# Editing a minibinder against a Variovorax META domain-containing protein

The starting design is a 63-residue minibinder that rests its first helix, several loops and two strands against a META domain-containing protein from Variovorax.

Target sequence: MRTLQHIRRCAFAAAALGIALPAALAQSAAPEFPAEAVALTPETLKGLNGKKFVGTRMDGTGWTMDFGPDDYFRLAYRRGGTGAGPGGGIFDGTVRLDGTKLCQDMRKALESRCNEVRLKGNELFYQRGSNGEIVVLTAQ

Starting binder sequence: MKVIEISKERLEYEKTFGENLYQNGEIEAENKKYRIVFAYLYDEEGEILYLVEDDGRYYVVSP

Folding the sequences together gives this model.
């Protein structure tokens, strides 16, 4: 029966690995924005014009967001990579602000959505409405 | 087909997303003819966006 007590120490090692999981969650899918990331204003939204932001979802899907004149917005996605390409798609439309949310009025109306977005320097923090994941996109 | 008026600046910006598929032509949408300035593949499913002009005004036309 003392051998089972040694096996409980191995179970504590598994619990220690469980502690490591919170650190990994904090890096990838944390529900909180960095304190330094601020909501967009009309001025900072306009300041995104001509910029391309690239990031990757936790599932490996690559995103490219392009902001253009007249509040034009384009999202390109690709499974297993960044940018547009095979196994992906494109959504476009216009953007507007609603409080702290960026509303995307898409050409295909079923793709329209409003999501929390923050900006810190060249990093855009986009929270997905479907699962709460914060996707970090970096200006190229 | 949907027709949305756009600025010339947006029209020139949208050209950066693809290669021009048309040299000349017109497209009819909402019972009006528009001169095609540029057309490009929007996505891998073969959807084409038409950047068009009529009477000094610019539009995007999509299915």
């Amino acid at each position: 029966m003392r051998t089972l007590q040694h096996i409980r120490r191995c179970a504590f090692a598994a619990a220690a690995l469980g502690i490591a999981l919170p650190a990994a969650l904090a890096q990838s899918a944390a529900p909180e924005f960095p304190a330094e990331a601020v909501a967009l204003t009309p001025e900072t939204l306009k300041g995104l014009n001509g910029k391309k932001f690239v990031g990757t979802r936790m599932d490996g899907t690559g995103w490219t967001m392009d902001f253009g004149p007249d509040d034009y917005f384009r999202l390109a996605y690709r499974r297993g990579g960044t940018g547009a390409g095979p196994g992906g798609g494109i959504f476009d439309g216009t953007v507007r602000l609603d409080g702290t949310k960026l509303c995307q009025d898409m050409r295909k109306a079923l793709e329209s959505r409003c999501n929390e977005v923050r900006l810190k320097g060249n990093e855009l923090f986009y929270q997905r409405g479907s699962n709460g994941e914060i996707v970090v996109l970096t200006a190229q | 087909m949907k027709v949305i008026e756009i600025s010339k600046e947006r029209l020139e910006y949208e050209k950066t997303f693809g290669e021009n598929l048309y040299q000349n032509g017109e497209i009819e949408a909402e019972n009006k003819k528009y001169r095609i300035v540029f057309a490009y593949l929007y996505d891998e499913e073969g959807e084409i966006l038409y950047l068009v002009e009529d009477d000094g005004r610019y539009y995007v036309v999509s299915p």

All structures and binding outcomes described here are computed predictions, not measurements.

On the binder's helix, R10, Y13 and E14 gather around target Y72, while E9 meets target P69 and F17 lies against target D66 and R74. In the binder's loops, S7 hydrogen-bonds to target D70, Y42 sits against target I90 and D92, and E47 forms a salt bridge with target K108. Binder strand residues L49 and S62 rest on target R107.

Each variant is made from, and compared with, the best design so far, called the parent sequence.

## D43E

Binder D43, in a loop, only grazes target I90 and K108. D43E keeps the charge and adds a methylene group. Predicted binding goes down, and the edit is discarded. The variant cannot be placed reliably on the target, so its contacts offer no explanation.

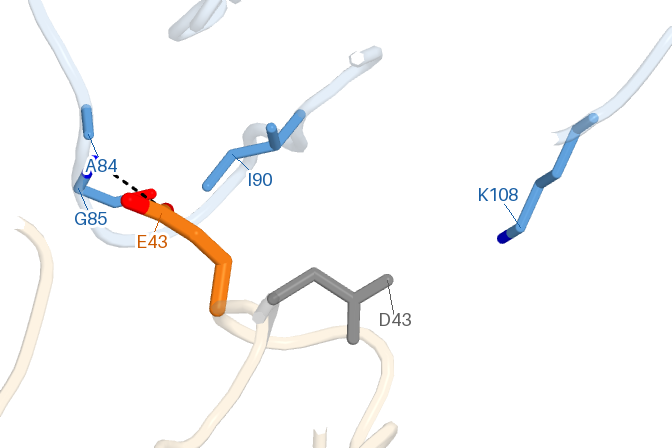
D43E near target A84, G85, I90 and K108, with the old side chain gray, the new one orange and target residues blue. The close-ups each come from a single predicted structure, whose polar contacts are dashed; only those that persist from model to model count as bonds in the text.

## I4E

Binder I4, in the first strand, makes no consistent target contact. With the parent sequence as the baseline, I4E raises predicted affinity and is carried forward.

The new glutamate brushes target R107. Binder E44 gains contact with target G88, while binder S7 loses its backbone hydrogen bond to target D70. Attraction to the positive arginine may account for the gain, although direct contact is slight.

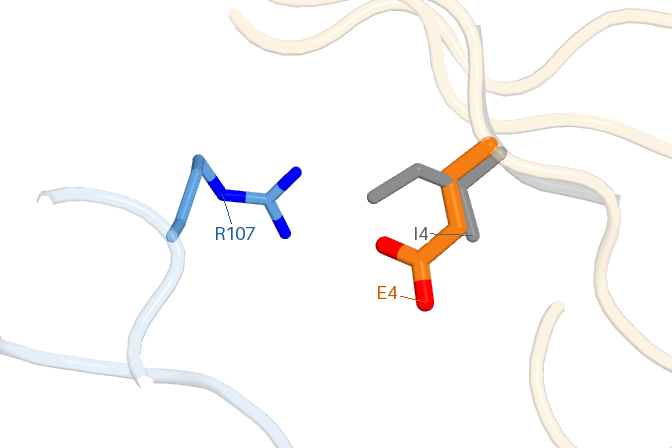
I4E shown with target R107.

## R10D

Binder R10 extends from the helix to lie against target Y72, close to the like charge of target R107. The R10D variant is predicted to bind far worse and is dropped. No dependable bound arrangement emerges. Losing arginine's long side chain and flat guanidinium group beside the aromatic ring probably outweighs any relief of repulsion.

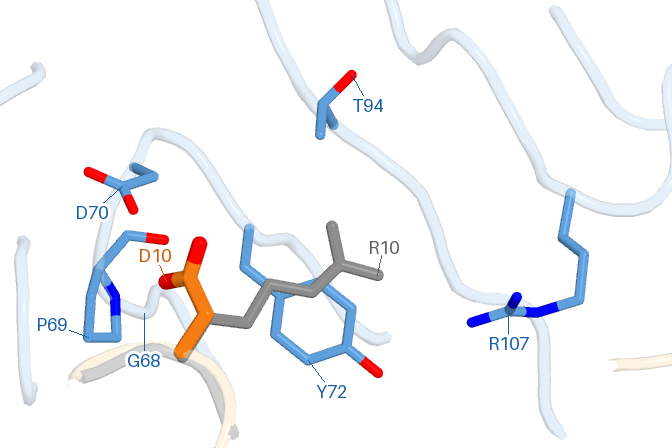
R10D overlaid on the parent sequence's pose, with target P69, D70, Y72 and R107.

## Y13R

Binder Y13, on the helix, hydrogen-bonds to the backbone of target F67 and fits against target G68, P69 and Y72. The predicted effect of Y13R on target engagement is a large reduction, so tyrosine stays. The variant's placement is uncertain. Arginine can donate hydrogen bonds, but presumably cannot reproduce the fit of a rigid ring tipped with a hydroxyl.

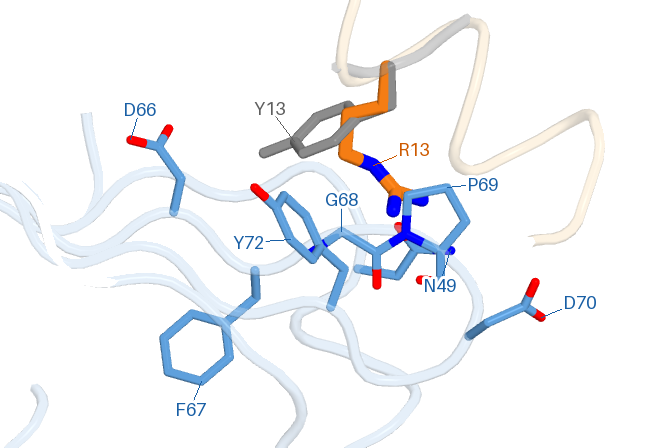
Y13R overlaid on the parent sequence's pose, with target F67, G68, P69 and Y72.

## E14Y

Binder E14, also on the helix, touches target Y72 and sits near the like charge of target D92. E14Y sends predicted binding sharply down and is rejected. The model finds no convincing docking position. Although the edit removes a repulsive charge, a bulky ring may be too much for this space.

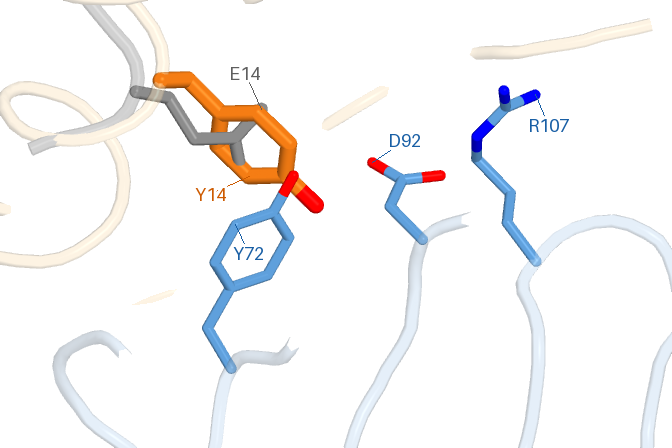
E14Y beside target Y72, D92 and R107.

## Y13N

Y13N puts a short amide in place of the binder ring that spans target G68, P69 and Y72. Relative to the parent sequence, it greatly lowers predicted affinity and is not kept. No reliable complex results. Asparagine is probably too short to cover this surface and reach the backbone of target F67.

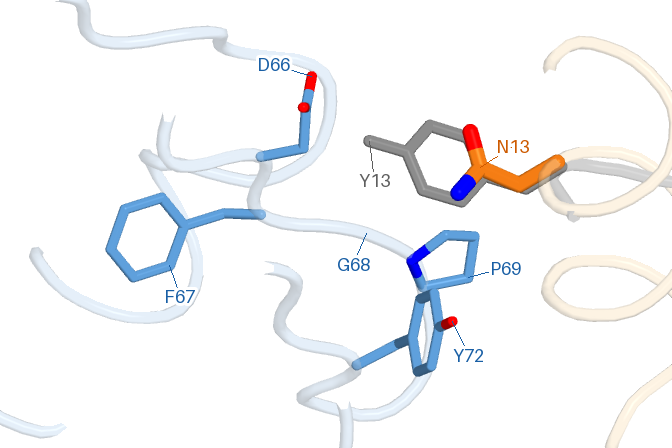
Y13N overlaid on the parent sequence's pose, with target D66, F67, G68, P69 and Y72.

## S62Q

Binder S62, in the fifth strand, lies against target R107. The S62Q variant is dropped, with far weaker predicted binding. Its position on the target is unresolved, but one plausible reading is that serine fits where the longer glutamine crowds the arginine.

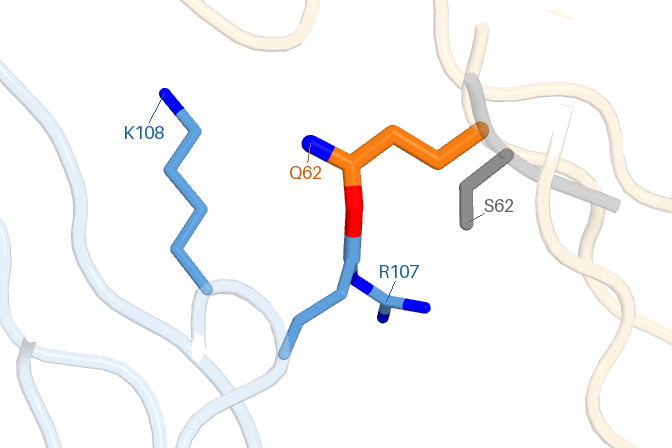
S62Q with target R107 and K108.

## Y40L

Binder Y40, in the third strand, makes only glancing contact with target Y72. With Y40L, modelled target engagement is greatly reduced, and the parent sequence stands. The variant has no trustworthy bound position. So light a contact does not explain the loss, though the ring may help support the binder's own structure.

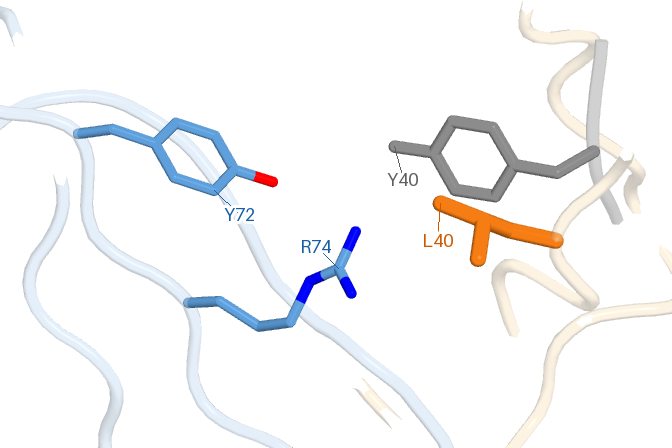
Y40L near target Y72 and R74.

## E14Q

E14Q replaces the binder glutamate beside target Y72 and D92 with a neutral amide of similar size. Predicted binding goes up, and the parent sequence becomes I4E/E14Q.

Glutamine keeps the contact with target Y72 without placing a negative charge near target D92. Binder F17 also reaches target Y72, while binder E44 leaves target G88. Read alongside E14Y, this suggests that removing the charge helps provided the side chain keeps its shape.

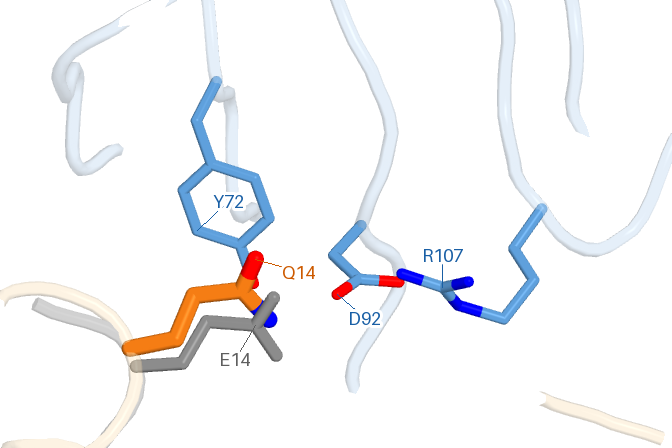
E14Q beside target Y72, D92 and R107.

## Y42F

Binder Y42 lies across target I90, F91 and D92, hydrogen-bonding to the backbones of I90 and D92 and to the D92 side chain. Y42F removes its hydroxyl. Against the parent sequence, the edit raises predicted affinity, making I4E/E14Q/Y42F the new parent sequence.

Phenylalanine touches the same residues without the hydrogen bonds. Binder E47 gains a salt bridge with target R107, and binder F17 loses contact with target Y72. A hydroxyl must shed water to enter an interface, and its bonds here may not have repaid that cost.

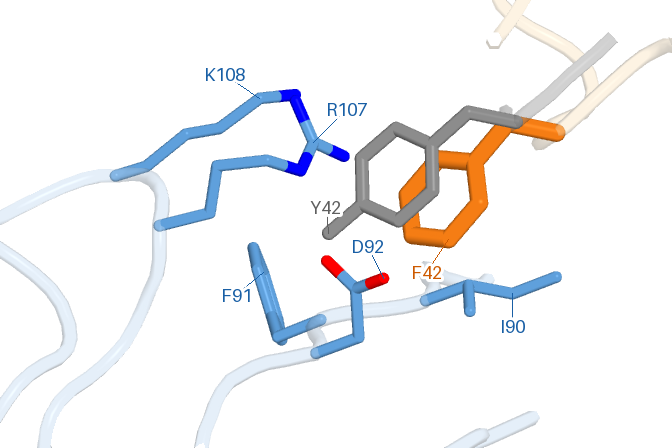
Y42F with target I90, F91, D92, R107 and K108.

## R10Y

Binder R10 still rests against target Y72, and R10Y offers an aromatic ring in its place. This variant is predicted to bind far worse and is set aside. It cannot be docked with confidence. A ring apparently does not substitute for arginine's flexible reach and charged tip.

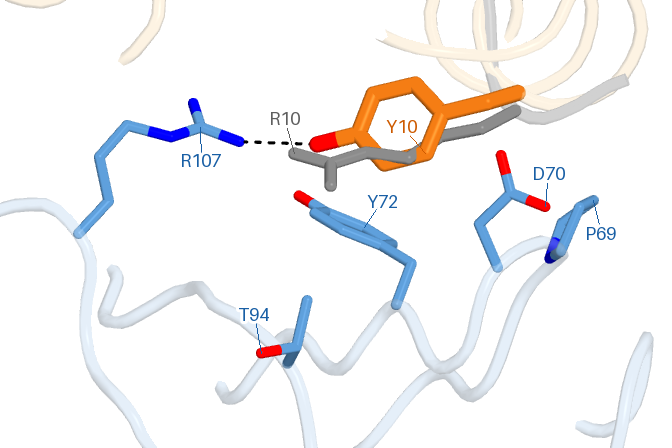
R10Y among target P69, D70, Y72, T94 and R107.

## R10D in the I4E/E14Q/Y42F background

R10D again replaces the binder arginine that meets target Y72, now in the updated parent sequence. Computed target engagement is greatly reduced, and arginine stays. Once more there is no reliable placement, suggesting that the intervening edits have not relaxed the need for this side chain.

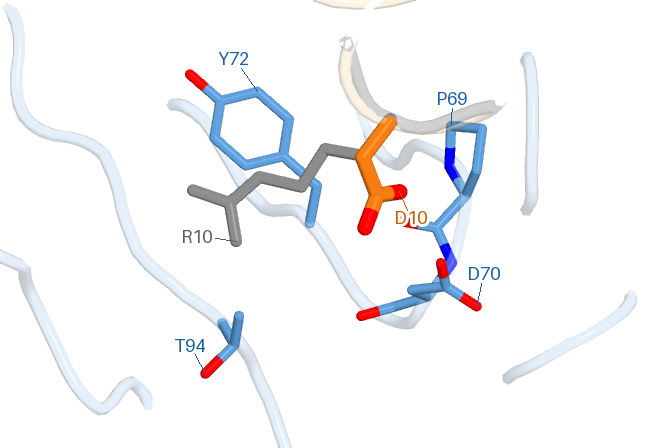
R10D overlaid on the parent sequence's pose, with target P69, D70, Y72 and T94.

## K2E

Binder K2, in the first strand, hydrogen-bonds to the backbone of target R107. K2E leaves predicted binding about level and is not adopted. Glutamate makes no lasting target contact, while binder Q14 gains a hydrogen bond to target Y72. Either the lysine's bond contributes little or the changes offset each other.

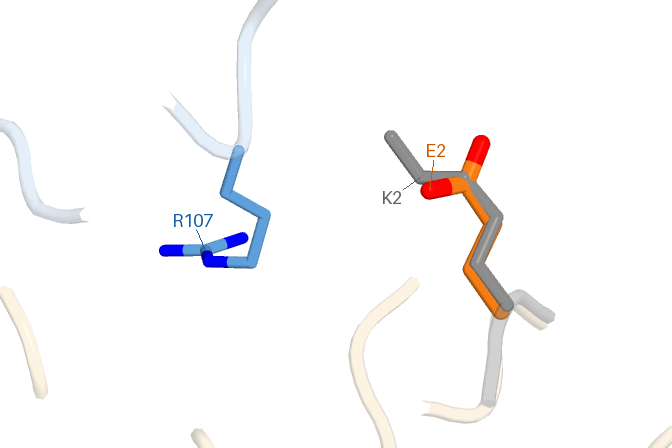
K2E shown with target R107.

## R10K

R10K keeps a positive charge at the binder position that contacts target Y72. Compared with the parent sequence, it lowers predicted affinity by a wide margin and is rejected.

Lysine still touches target Y72, although binder K2 loses its hydrogen bond to the target R107 backbone. With aspartate and tyrosine also disfavored, the likely requirement is the guanidinium group itself, whose flat face suits an aromatic neighbor.

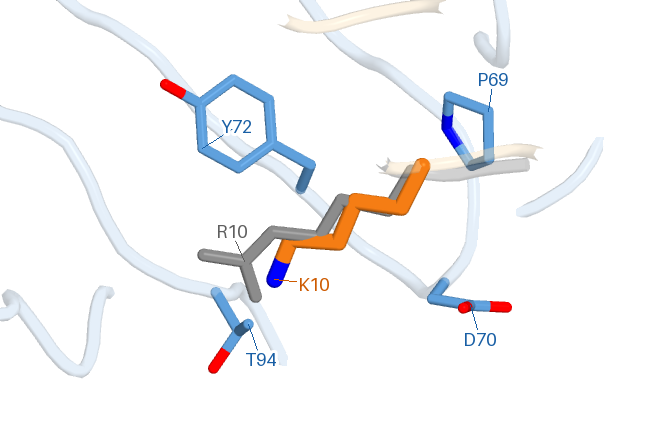
R10K near target P69, D70, Y72 and T94.

## Y13W

Binder Y13 covers target F67, G68, P69 and Y72 and hydrogen-bonds to the F67 backbone. The Y13W variant, with its larger ring system, is predicted to bind far worse and is dropped.

Tryptophan covers the same residues plus target D66, but lacks the hydrogen bond. Binder S7 and R10 gain interactions with target D70, whereas binder F42 loses target F91 and binder K2 and L49 lose their interactions with target R107. The missing bond probably matters, and the extra bulk may also shift the binder.

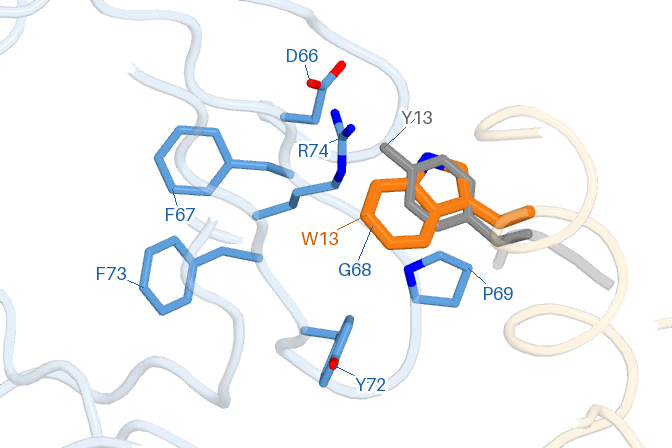
Y13W with target D66, F67, G68, P69, Y72 and R74.

## Y13L

Y13L substitutes a branched hydrocarbon for the binder tyrosine that meets target F67, G68, P69 and Y72. The predicted effect on target engagement is a steep fall, so the parent sequence is unchanged.

Leucine retains only target Y72. Binder S7 and R10 gain interactions with target D70 and binder F17 with target Y72, while binder K2 loses its bond to target R107. These gains apparently cannot replace tyrosine's coverage and hydrogen bond.

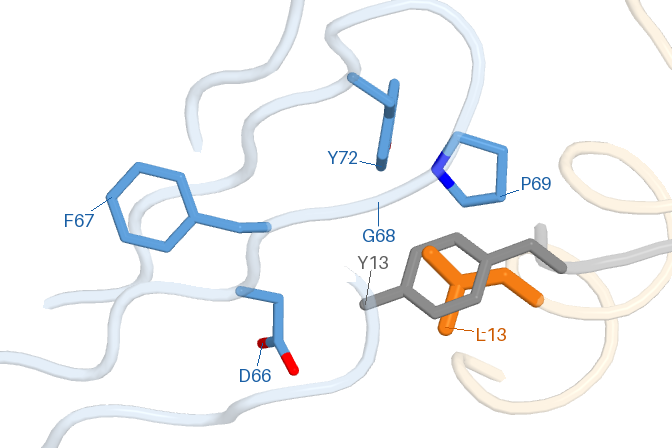
Y13L with target D66, F67, G68, P69 and Y72.

## L41K

Binder L41, in the third strand, has no persistent contact with the target. With L41K, predicted binding is essentially flat, and leucine is retained. Lysine makes no regular contact either, which probably explains why such a change in chemistry is tolerated.

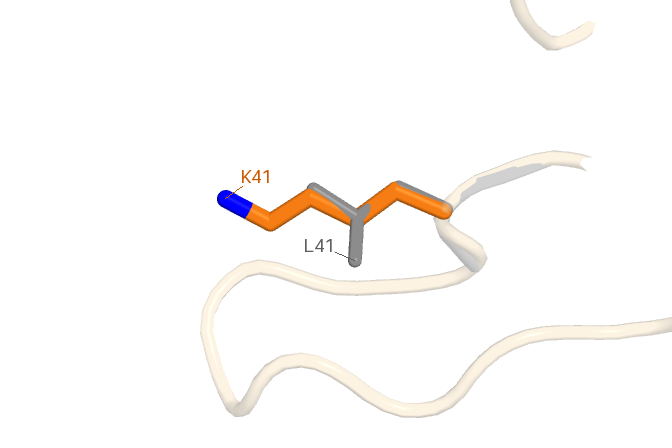
L41K on the binder, with no target residue close enough to be drawn.

## Y13M

Y13M places a flexible, sulfur-containing chain where the binder's tyrosine bonds to the target F67 backbone. Taking the parent sequence as the baseline, it sharply lowers predicted affinity and is discarded.

Methionine touches target D66, F67, G68, P69 and Y72. Binder S7 gains a backbone hydrogen bond to target D70, and binder R10 reaches target P69 and D70. Yet the bond to target F67 is gone. As with tryptophan, broader contact seems no substitute for a well-placed ring and hydroxyl.

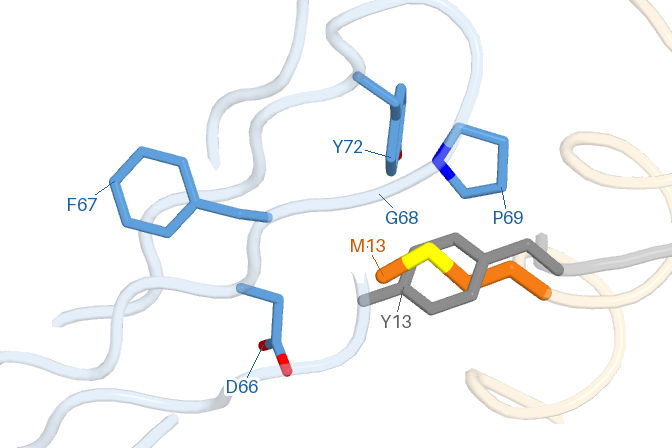
Y13M with target D66, F67, G68, P69 and Y72.

## I4E/E14Q/Y42F

The best design overall carries I4E/E14Q/Y42F. It is predicted to bind far better than the starting design, and its interface is modelled with confidence.

Final binder sequence: MKVEEISKERLEYQKTFGENLYQNGEIEAENKKYRIVFAYLFDEEGEILYLVEDDGRYYVVSP

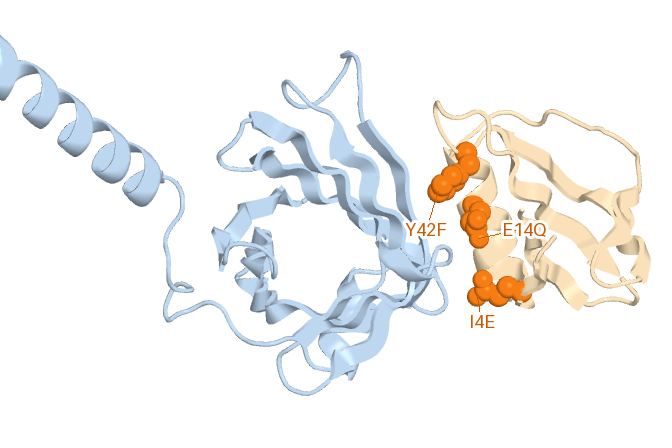
The final complex, with the target pale blue, the binder pale orange and the I4E/E14Q/Y42F side chains as orange spheres.

## What the predictions favor

Around target F67 to Y72, the predictions favor a binder helix presenting arginine at position 10, tyrosine at 13 and neutral glutamine at 14. Every tested replacement of binder R10 or Y13 is strongly disfavored, even a chemically similar one. Against target I90, F91 and D92, phenylalanine is preferred to tyrosine at binder position 42, so a hydrogen bond that appears valuable at one site can be dispensable at another.

The target's positive R107 and K108 loop appears to suit acidic partners: binder E47 forms salt bridges with both, and glutamate is favored over isoleucine at binder position 4. Binder L49 and the small S62 supply close contact with target R107.

On the binder, the predictions argue against negative charge or a bulky ring at 14, lengthening D43 or S62, and replacing Y40 with leucine. Positions 2 and 41 tolerate the edits tested, without predicted gain.